# Designing a nanobody against bacterial glucose 1-dehydrogenase

The target, a bacterial glucose 1-dehydrogenase, has this sequence: MAEREIWSVEKIRNLFDLTGKTAIVTGGSGAFGHDAAKGLAAYGANVVVTSRRAEKIEAAAADIAGATGAKVKAVSCDVIDPDSVEAMVQETVTEFGGVDILVTAAGEADRHPAEEFPIDAWQKVMDSLVKGTYLCCQSAGRQMIKQGGGKIITVGSVRGELGHPGGYSAYGTAKGAVHLLTKQLSTEWAKYHINVNSIAPCIFWTPLTQQVIEDPELKKIFLSRIPWGRVADPQDFIGAVVFLASAASDFVTGEIMAVDGGSTAG

The binder, a nanobody (VHH), starts from this sequence: QVQLVESGGGLVQAGGSLRLSCAASGFSKYPDAMAWYRQAPGKEREWVAAIFPDYGLIKYADSVKGRFTISRDNAKNTVYLQMNSLKPEDTAVYYCYVENFGDYWGQGTQVTVSA

Co-folded model of the target and the binder:
């Protein structure tokens, strides 16, 4: 019988190390994407950050590089344009030699009462979140197949698991589709040793939600669906991102990981 | 795409009034919140007033209570800040803010209150 490897303490301690890995983070100037990219860089990855807005993404790259000392490259990319996405992946390969990690945090959202939702606005949410996630996974996935493996992390939402009366028929549908796409790609690409997982956040800190902490009436309203008793900070997701990007999660695939303070548990 | 267009800033004498407007486009009629912030020279940006439409709630910073009124025209997706009894310490760049799956800021409009 073949003997299994018994891991050393050193191997166990290094499970989360991303030294020499290359990551793409779409939506890298947004709250989730910026801190995800910073976390990956802090663990040793080279990072490409993307958005449509070149000035914003250049500023984000400089900030992350300054904070971590890592190599960070900004690339303009429109995630709903297949040619733009393919060019972004090829620029990453040219700059860093490959693609080991993809985080798909780009997208736009909108809310309307379901009975009043303009169909063109509804379609824009579906395009940016579902098609945009798919195109990034497809292009990075092709490169990962050539390389013999990789890690893909999609960004879901509590709205993709549970409904909410606040006009989420486009956003919630799109994030539910992202959750199922994650599972689908994980089953198709397991044979290529590509892990595909999702992080499903709750509502996160914004400049305005700081007032929620100090106002009892707003705190009660905003936090009624979060048992942990606070909105998320984008930094709360860093641990999950690094785990799903690293060797620590080699046997984890098709998982929708709620990082939501208990919002979807009950 | 989401756009926030501010107007109504200017120079006014102490005790005077101004009305700021922020026309919002490219997002739902029911954002999570609409607010005004301000930033005086050399100071950090500070919250002034907010509307939380889903709850019918309006909140003000202590420094402006009784002098400023935030209001909204739901049909036009526009938020207003009526500023009365203005003081020199109200001098700042005023920013429109909308929370709707992230934070969106206007370009700012200068309000200058002379003694």
């Amino acid at each position: 019988m073949a003997e299994r490897e018994i891991w050393s303490v050193e191997k166990i301690r290094n499970l989360f190390d991303l030294t020499g890995k290359t990551a793409i983070v779409t939506g890298g100037s947004g709250a989730f994407g910026h801190d995800a990219a910073k976390g990956l860089a802090a663990y040793g990855a080279n990072v490409v950050v993307t958005s449509r807005r070149a000035e914003k993404i250049e500023a984000a790259a400089a900030d992350i590089a300054g904070a971590t000392g890592a190599k960070v490259k900004a690339v303009s990319c429109d995630v709903i344009d297949p040619d733009s996405v393919e060019a972004m992946v090829q620029e990453t390969v040219t700059e860093f030699g490959g693609v080991d990690i993809l985080v798909t945090a780009a997208g736009e959202a909108d809310r309307h009462p379901a009975e009043e939702f303009p169909i063109d606005a509804w379609q824009k949410v579906m395009d940016s979140l579902v098609k945009g996630t798919y195109l990034c996974c497809q292009s990075a996935g092709r490169q990962m197949i050539k390389q013999g493996g990789g890690k893909i992390i999609t960004v879901g939402s509590v709205r993709g698991e549970l409904g909410h009366p606040g006009g989420y028929s486009a956003y919630g549908t799109a994030k539910g589709a992202v959750h199922l796409l994650t599972k689908q790609l994980s089953t198709e690409w397991a044979k290529y040793h590509i892990n595909v997982n999702s992080i499903a956040p709750c509502i996160f800190w914004t400049p305005l939600t700081q007032q929620v902490i100090e106002d009892p009436e707003l705190k009660k309203i905003f936090l009624s669906r979060i048992p942990w008793g606070r909105v998320a900070d984008p930094q709360d997701f860093i641990g999950a991102v690094v785990f799903l990007a690293s060797a620590a999660s080699d046997f984890v695939t098709g998982e929708i990981m709620a990082v939501d303070g208990g919002s979807t548990a009950g | 795409q989401v756009q926030l267009v501010e107007s109504g800033g200017g120079l006014v004498q102490a005790g005077g009034s101004l009305r700021l407007s922020c026309a919002a486009s490219g997002f739902s009629k029911y954002p999570d919140a609409m607010a005004w912030y301000r930033q005086a020279p050399g100071k950090e940006r500070e919250w002034v007033a907010a509307i939380f439409p889903d709850y019918g709630l309006i909140k003000y910073a202590d420094s402006v209570k009784g002098r400023f009124t935030i209001s909204r025209d739901n049909a036009k997706n526009t938020v207003y800040l009526q500023m009365n009894s203005l003081k020199p310490e109200d001098t700042a760049v005023y920013y429109c803010y909308v929370e709707n799956f992230g934070d969106y800021w206007g370009q700012g409009t200068q309000v200058t209150v002379s003694a």

Residues are numbered sequentially along each chain, not by an antibody scheme. All structures and outcomes described here are computed; none is measured.

The site combines loops and helices. One side is formed by the target's loop from A109 to E116, its loop from H164 to Y168 and the helical Y171. On the other, the target's W205, T206 and P207 lead into a helical region bearing the nonpolar L208, V212, L218, I221 and F222, with the acidic D215 and E217 alongside. In the starting design, the binder's CDR1 lies along the target's R111, CDR2 meets the helical region, and CDR3 reaches both sides, with framework residues near the target's P207 and Q211.

Trial 1. The change Y30Q, in CDR1, is predicted to be neutral. The binder's Y30 hydrogen-bonds through its backbone to the target's R111 and rests against P113. Glutamine keeps the bond, which needs no particular side chain, but gives up the proline contact, and the binder's S28 loses a backbone bond to the target's D110. These losses appear to cost little, and the starting design is retained.

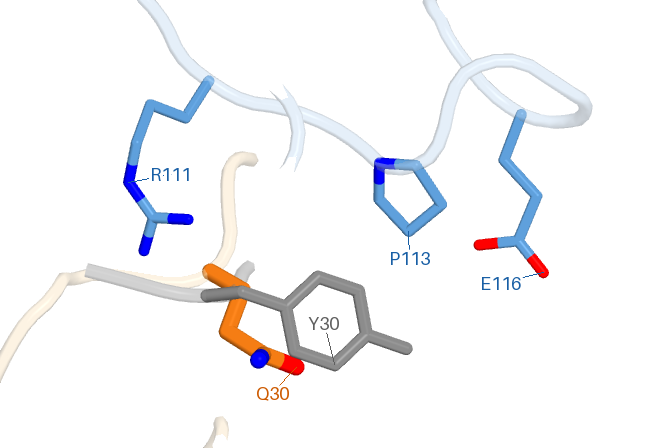
Y30Q near the target's R111, P113 and E116, with the old side chain in gray, the new one in orange and target residues in blue. Here and below, any dashes link polar atoms that lie close in one sampled model; the description keeps to bonds found in a majority of the models.

Trial 2. Together, Y55F in CDR2 and F101L in CDR3 score far below the starting design. Before the changes, the binder's Y55 lies against the target's I221 and F222, while F101 sits among the target's A109, D110, R111, Y168 and Y171. The variant cannot be placed reliably, so its contacts are unknown. Leucine may fill the space beside the target's tyrosines less well than a flat ring, but the effects of the two changes cannot be separated.

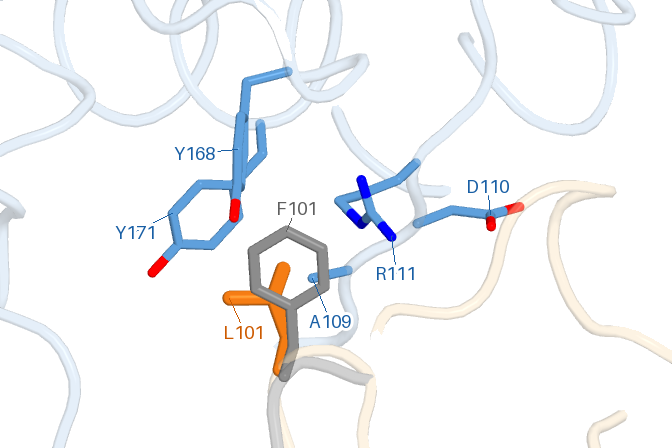
F101L, laid onto the earlier design's pose, with the target's A109, D110, R111, Y168 and Y171.

Trial 3. On its own, F101Y is disfavored by the calculation. Tyrosine preserves the ring that meets the target's Y168 and Y171 and adds only a hydroxyl, yet the binder's position becomes uncertain. One inference is that this niche lacks the room, or a hydrogen-bonding partner, for a polar tip.

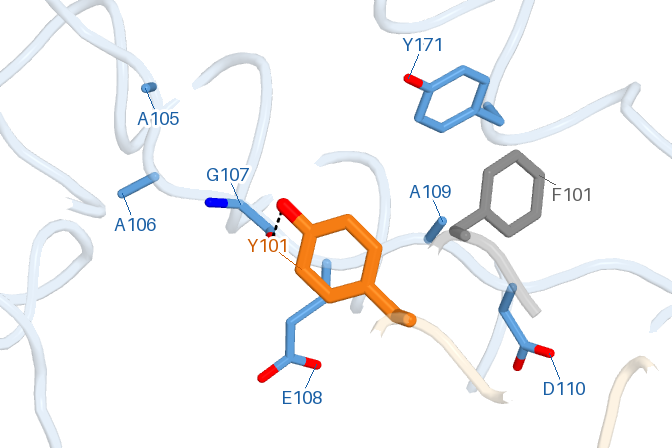
F101Y beside the target's stretch from A105 to D110 and its Y171.

Trial 4. P31L, in CDR1, scores about level with the starting design. Leucine retains the proline's backbone hydrogen bond to the target's R111 and adds contact with R111, H112 and P113. Meanwhile the binder's S28 and Y30 lose backbone bonds to the target's D110 and R111, respectively. The gain in packing may be offset by the lost bonds, and the change is not kept.

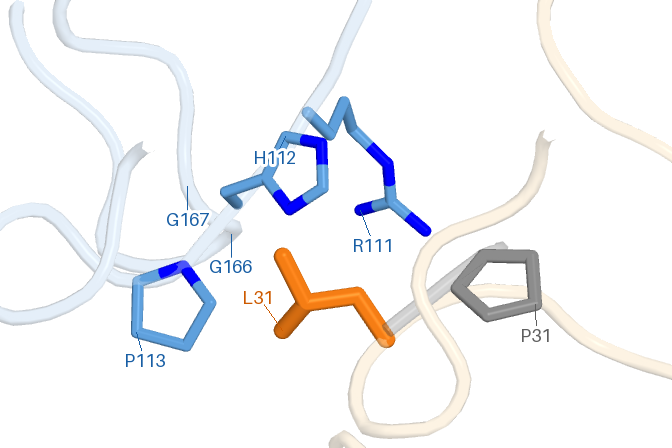
P31L with the target's R111, H112, P113, G166 and G167.

Trial 5. F101K is predicted to be deleterious. A flexible, positively charged chain replaces the ring, and no dependable binding mode emerges. The target's acidic D110 borders the site, but so does its basic R111, and burying a charge is costly. Taken with the leucine and tyrosine variants, this suggests a preference for a side chain that is both flat and nonpolar.

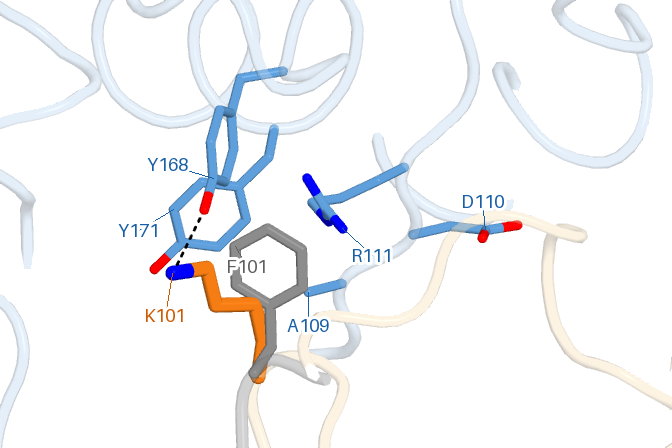
F101K among the target's A109, D110, R111, Y168 and Y171.

Trial 6. The calculation favors K59R, in CDR2. Lysine forms salt bridges with the target's D215 and E217 and touches L218; arginine keeps the bridges and leaves L218. Its broad guanidinium group may engage the acids with better geometry. Elsewhere, the binder's Q1 reaches the target's R53 and its F52 reaches V212, although S28 loses its backbone bond to D110. This variant becomes the best design so far.

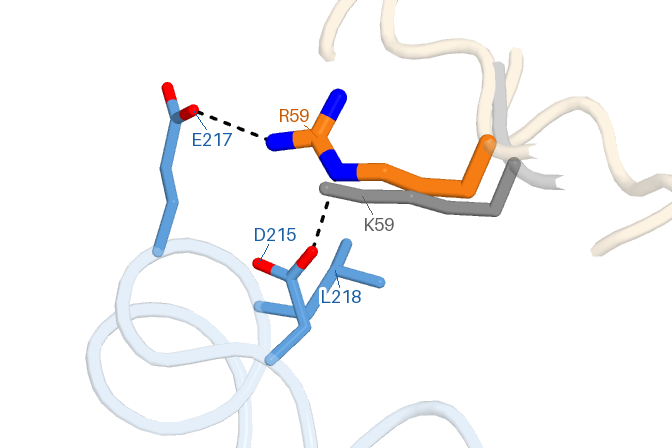
K59R with the target's D215, E217 and L218.

Trial 7. The pair Y30Q and Y55F scores far below the best design so far. In that design, the binder's Y30 touches the target's H112 and P113 and hydrogen-bonds to E116; glutamine keeps only the backbone bond to R111. F55 meets the target's I221 and F222 as tyrosine does, while the binder's Q1, S28 and F52 lose contacts. Y30Q was neutral earlier and Y55F appears in both large declines, which casts suspicion on Y55F. However, the background has changed, and the contacts at position 55 offer no explanation.

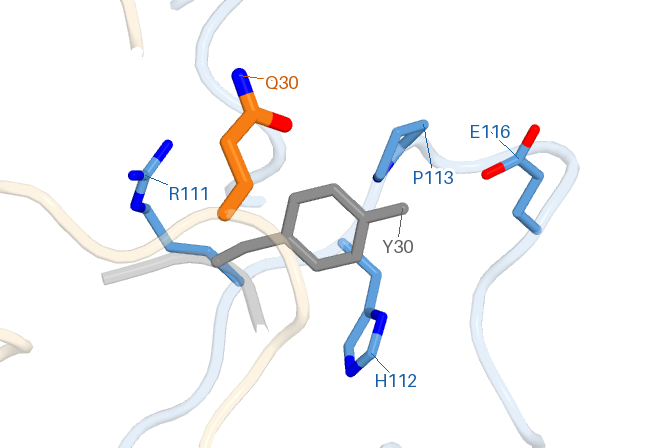
Y30Q with the target's R111, H112, P113 and E116.

Trial 8. Y30W in CDR1 with D54Y in CDR2 is predicted to be beneficial. The larger tryptophan ring spreads over the target's R111, P113, G166 and G167, and the binder's K29 gains a backbone bond to R111, contact with P113 and a salt bridge to E116. Y54 gives up the aspartate's salt bridge to R111 and settles against the target's P165 and G166. Glycine leaves the backbone exposed and proline offers a nonpolar ring, so these loops plausibly suit broad aromatic side chains. Neither change can be credited alone, and both join K59R in the best design so far.

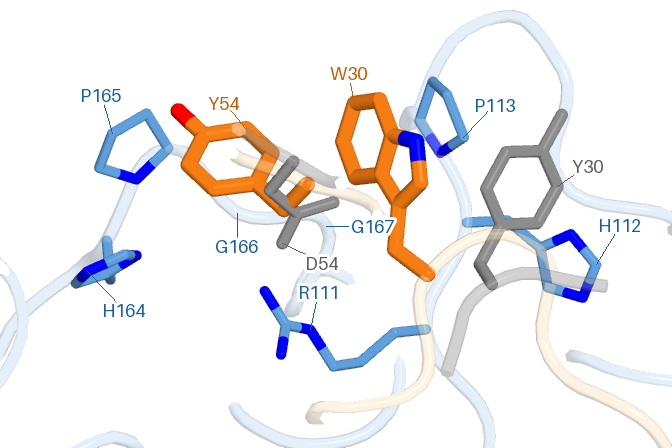
Y30W and D54Y with the target's R111 to P113 and H164 to G167.

Trial 9. Two CDR1 changes, S28R and A33M, are strongly disfavored. The binder's small S28 hydrogen-bonds to the target's D110 and the backbone of R111, while A33 only grazes L208. With both enlarged, the model finds no convincing arrangement of the complex. Crowding is a possible cause, as is repulsion between the new arginine and the target's R111.

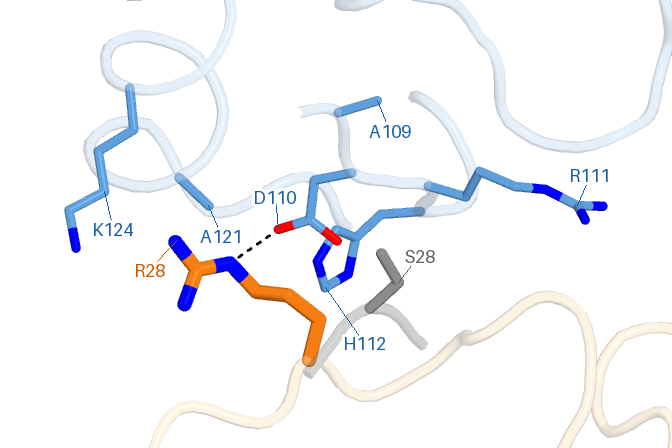
S28R with the target's A109 to H112, A121 and K124.

Trial 10. Combining A33S with Y54F is predicted to be highly deleterious. Serine brushes the target's L208 just as alanine does. F54, lacking the hydroxyl, leaves the target's P165 and lies against R111, H112, P113, G166 and G167. The binder's K29 loses its backbone bond to R111 and its contact with P113, and S28 trades its bond to the R111 backbone for one to H112. The tyrosine hydroxyl may help position the ring, or position 33 may need to stay alanine; the contacts do not decide the matter.

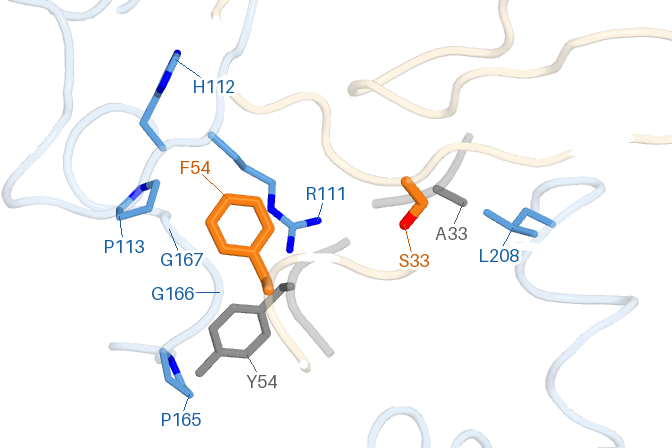
Y54F and A33S with the target's R111 to P113, P165 to G167 and L208.

Trial 11. S28N in CDR1 and Y97F in CDR3 together score far below the best design so far. Asparagine still hydrogen-bonds to the target's D110 but no longer reaches R111, and the binder's K29 loses its contacts with R111, P113 and E116. F97 keeps the tyrosine's contacts with the target's P207 and L208. The visible losses lie in CDR1, consistent with a preference for a small residue at 28, though the missing hydroxyl at 97 could also matter.

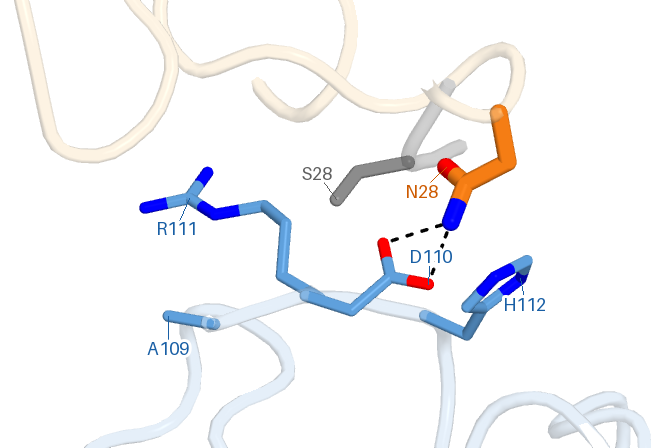
S28N with the target's A109, D110, R111 and H112.

Trial 12. The calculation strongly disfavors R59H combined with the CDR3 change E99Y. Histidine, shorter and mostly uncharged, hydrogen-bonds to the target's D215 and touches L218, but the salt bridges to D215 and E217 disappear. Tyrosine loses the glutamate's hydrogen bond to the target's T206 and hardly reaches that residue. Each change removes a polar interaction, so either could account for the decline.

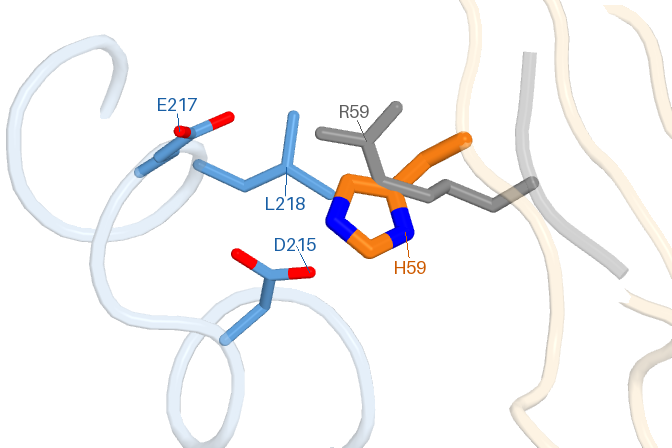
R59H with the target's D215, E217 and L218.

Trial 13. Y55N alone scores below the best design so far. Where the tyrosine ring covers the target's I221 and F222, the short, polar asparagine makes only glancing contact with I221. The binder's P53 comes to touch F222, and CDR1 loses some contacts with R111 and P113. This greasy helical surface probably needs a larger, less polar partner.

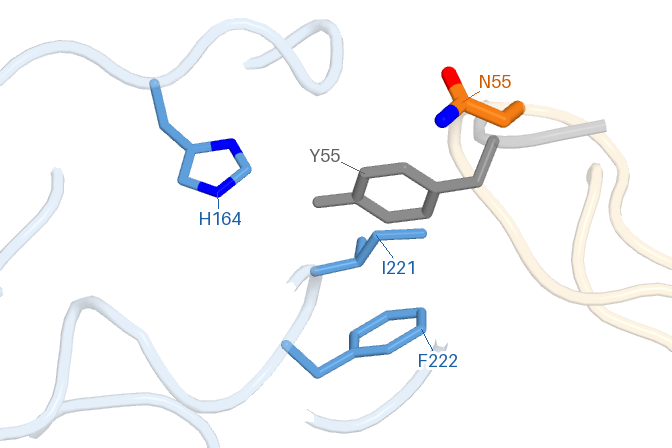
Y55N with the target's H164, I221 and F222.

Trial 14. A50L and L57H, both in CDR2, are predicted to be severely deleterious. The binder's A50 lies just within reach of the target's L208, and L57 rests against E217 and L218. The variant has no trustworthy placement. Leucine may be too bulky at 50, or histidine too polar against L218, but neither idea is tested separately.

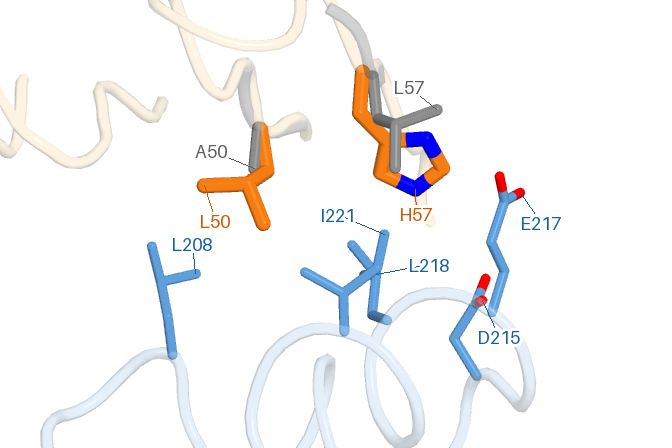
L57H and A50L, laid onto the earlier design's pose, with the target's L208, D215, E217, L218 and I221.

Trial 15. With F52L in CDR2 and E99D in CDR3, the design scores far lower. The binder's F52 spans the target's V212, L218 and F222, and E99 hydrogen-bonds to T206. Both replacements keep the general chemistry but shorten the reach, and the modelled complex becomes uncertain. Length may therefore matter at one or both positions.

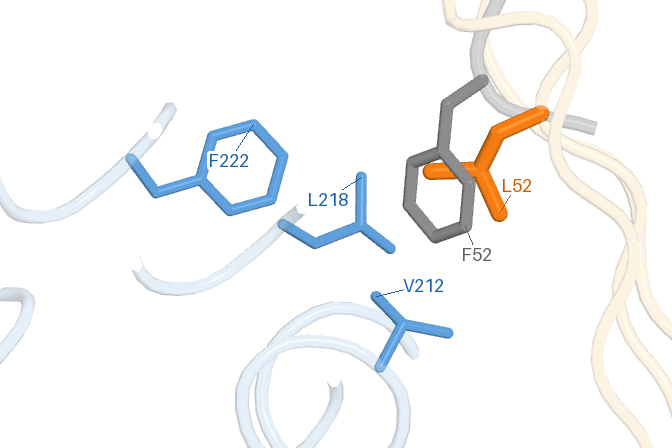
F52L with the target's V212, L218 and F222.

Trial 16. P31V in CDR1 together with D103W in CDR3 is favored by the calculation. The binder's P31 has only marginal contact with the target's R111, and valine makes no consistent contact. Aspartate at 103 touches only the target's P207, whereas tryptophan extends over W205, T206 and P207, an uncharged surface suited to a large ring. The binder's W30, F52 and Y54 also gain contacts. K29 loses its hold on R111 and P113, as in several disfavored variants, so that loss is unlikely to explain their outcomes by itself. W103 is the more evident contributor, but V31 could act by reshaping CDR1. Both changes enter the best design so far.

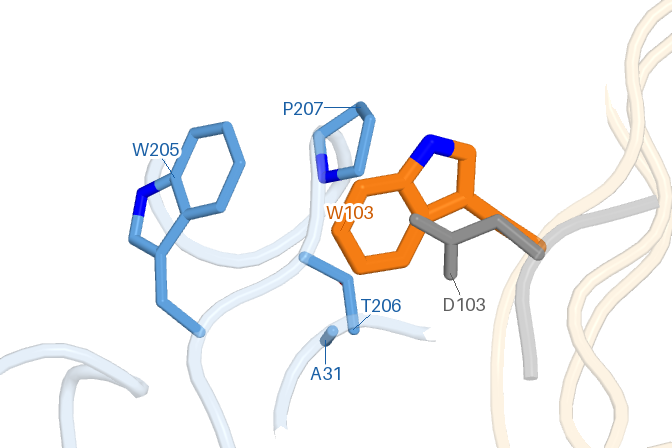
D103W with the target's A31, W205, T206 and P207.

Trial 17. Y55L with E99Q is predicted to be neutral. Leucine maintains contact with the target's I221 and F222, and glutamine preserves the hydrogen bond to T206, while the binder's A35 and L57 lose contact with the target's L208 and L218, respectively. Apparently neither a ring at 55 nor a charge at 99 is essential, which leaves the poor showing of the Y55F pairs unexplained. The changes are not kept.

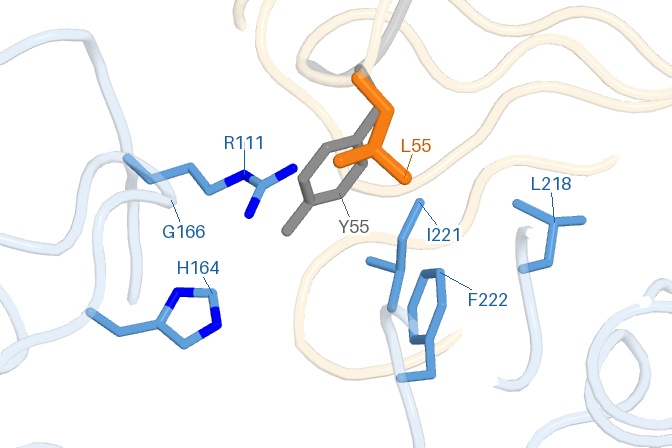
Y55L with the target's R111, H164, G166, L218, I221 and F222.

The best design overall comes from trial 16 and carries Y30W, P31V, D54Y, K59R and D103W. It scores far above the starting design, and its interface is predicted with confidence.

Its sequence is: QVQLVESGGGLVQAGGSLRLSCAASGFSKWVDAMAWYRQAPGKEREWVAAIFPYYGLIRYADSVKGRFTISRDNAKNTVYLQMNSLKPEDTAVYYCYVENFGWYWGQGTQVTVSA

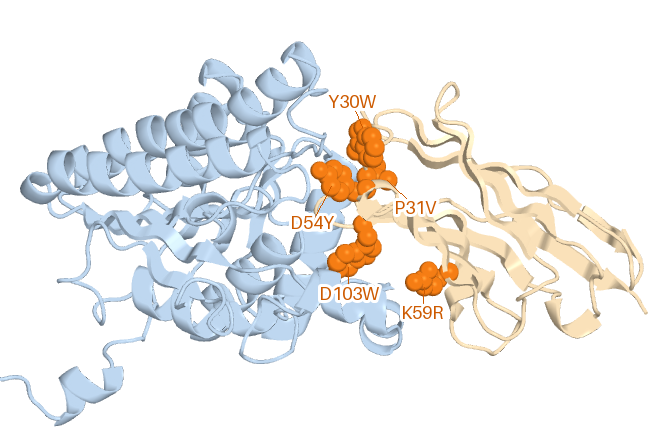
The final complex, with the target in pale blue, the binder in pale orange and the side chains that differ from the start as orange spheres.

Against this target, the predictions favor broad aromatic side chains on the loops. The binder's W30 covers the target's R111 to P113, Y54 lies on G166 and G167 and hydrogen-bonds to the backbone of P165 and G167, and W103 covers W205 to P207. Each arrives as part of a pair, so individual contributions remain uncertain. Position 101, beside the target's Y168 and Y171, does best as phenylalanine; tyrosine and lysine are each disfavored.

Toward the helical region, the predictions favor nonpolar cover from the binder's F52, L57 and a tyrosine or leucine at 55, with Y37, W47 and Y97 around the target's L208. Polar interactions complete the interface: arginine at 59 for the target's D215 and E217, glutamate or glutamine at 99 for T206, serine at 28 for D110, and aspartate at 32 for R111.

The calculations argue against asparagine at 55. More tentatively, because the evidence comes from paired changes, they discourage enlarging positions 28, 33 and 50, shortening 52 or 99, removing the charge at 59, placing histidine at 57 or tyrosine at 99, and turning the tyrosines at 54, 55 and 97 into phenylalanine.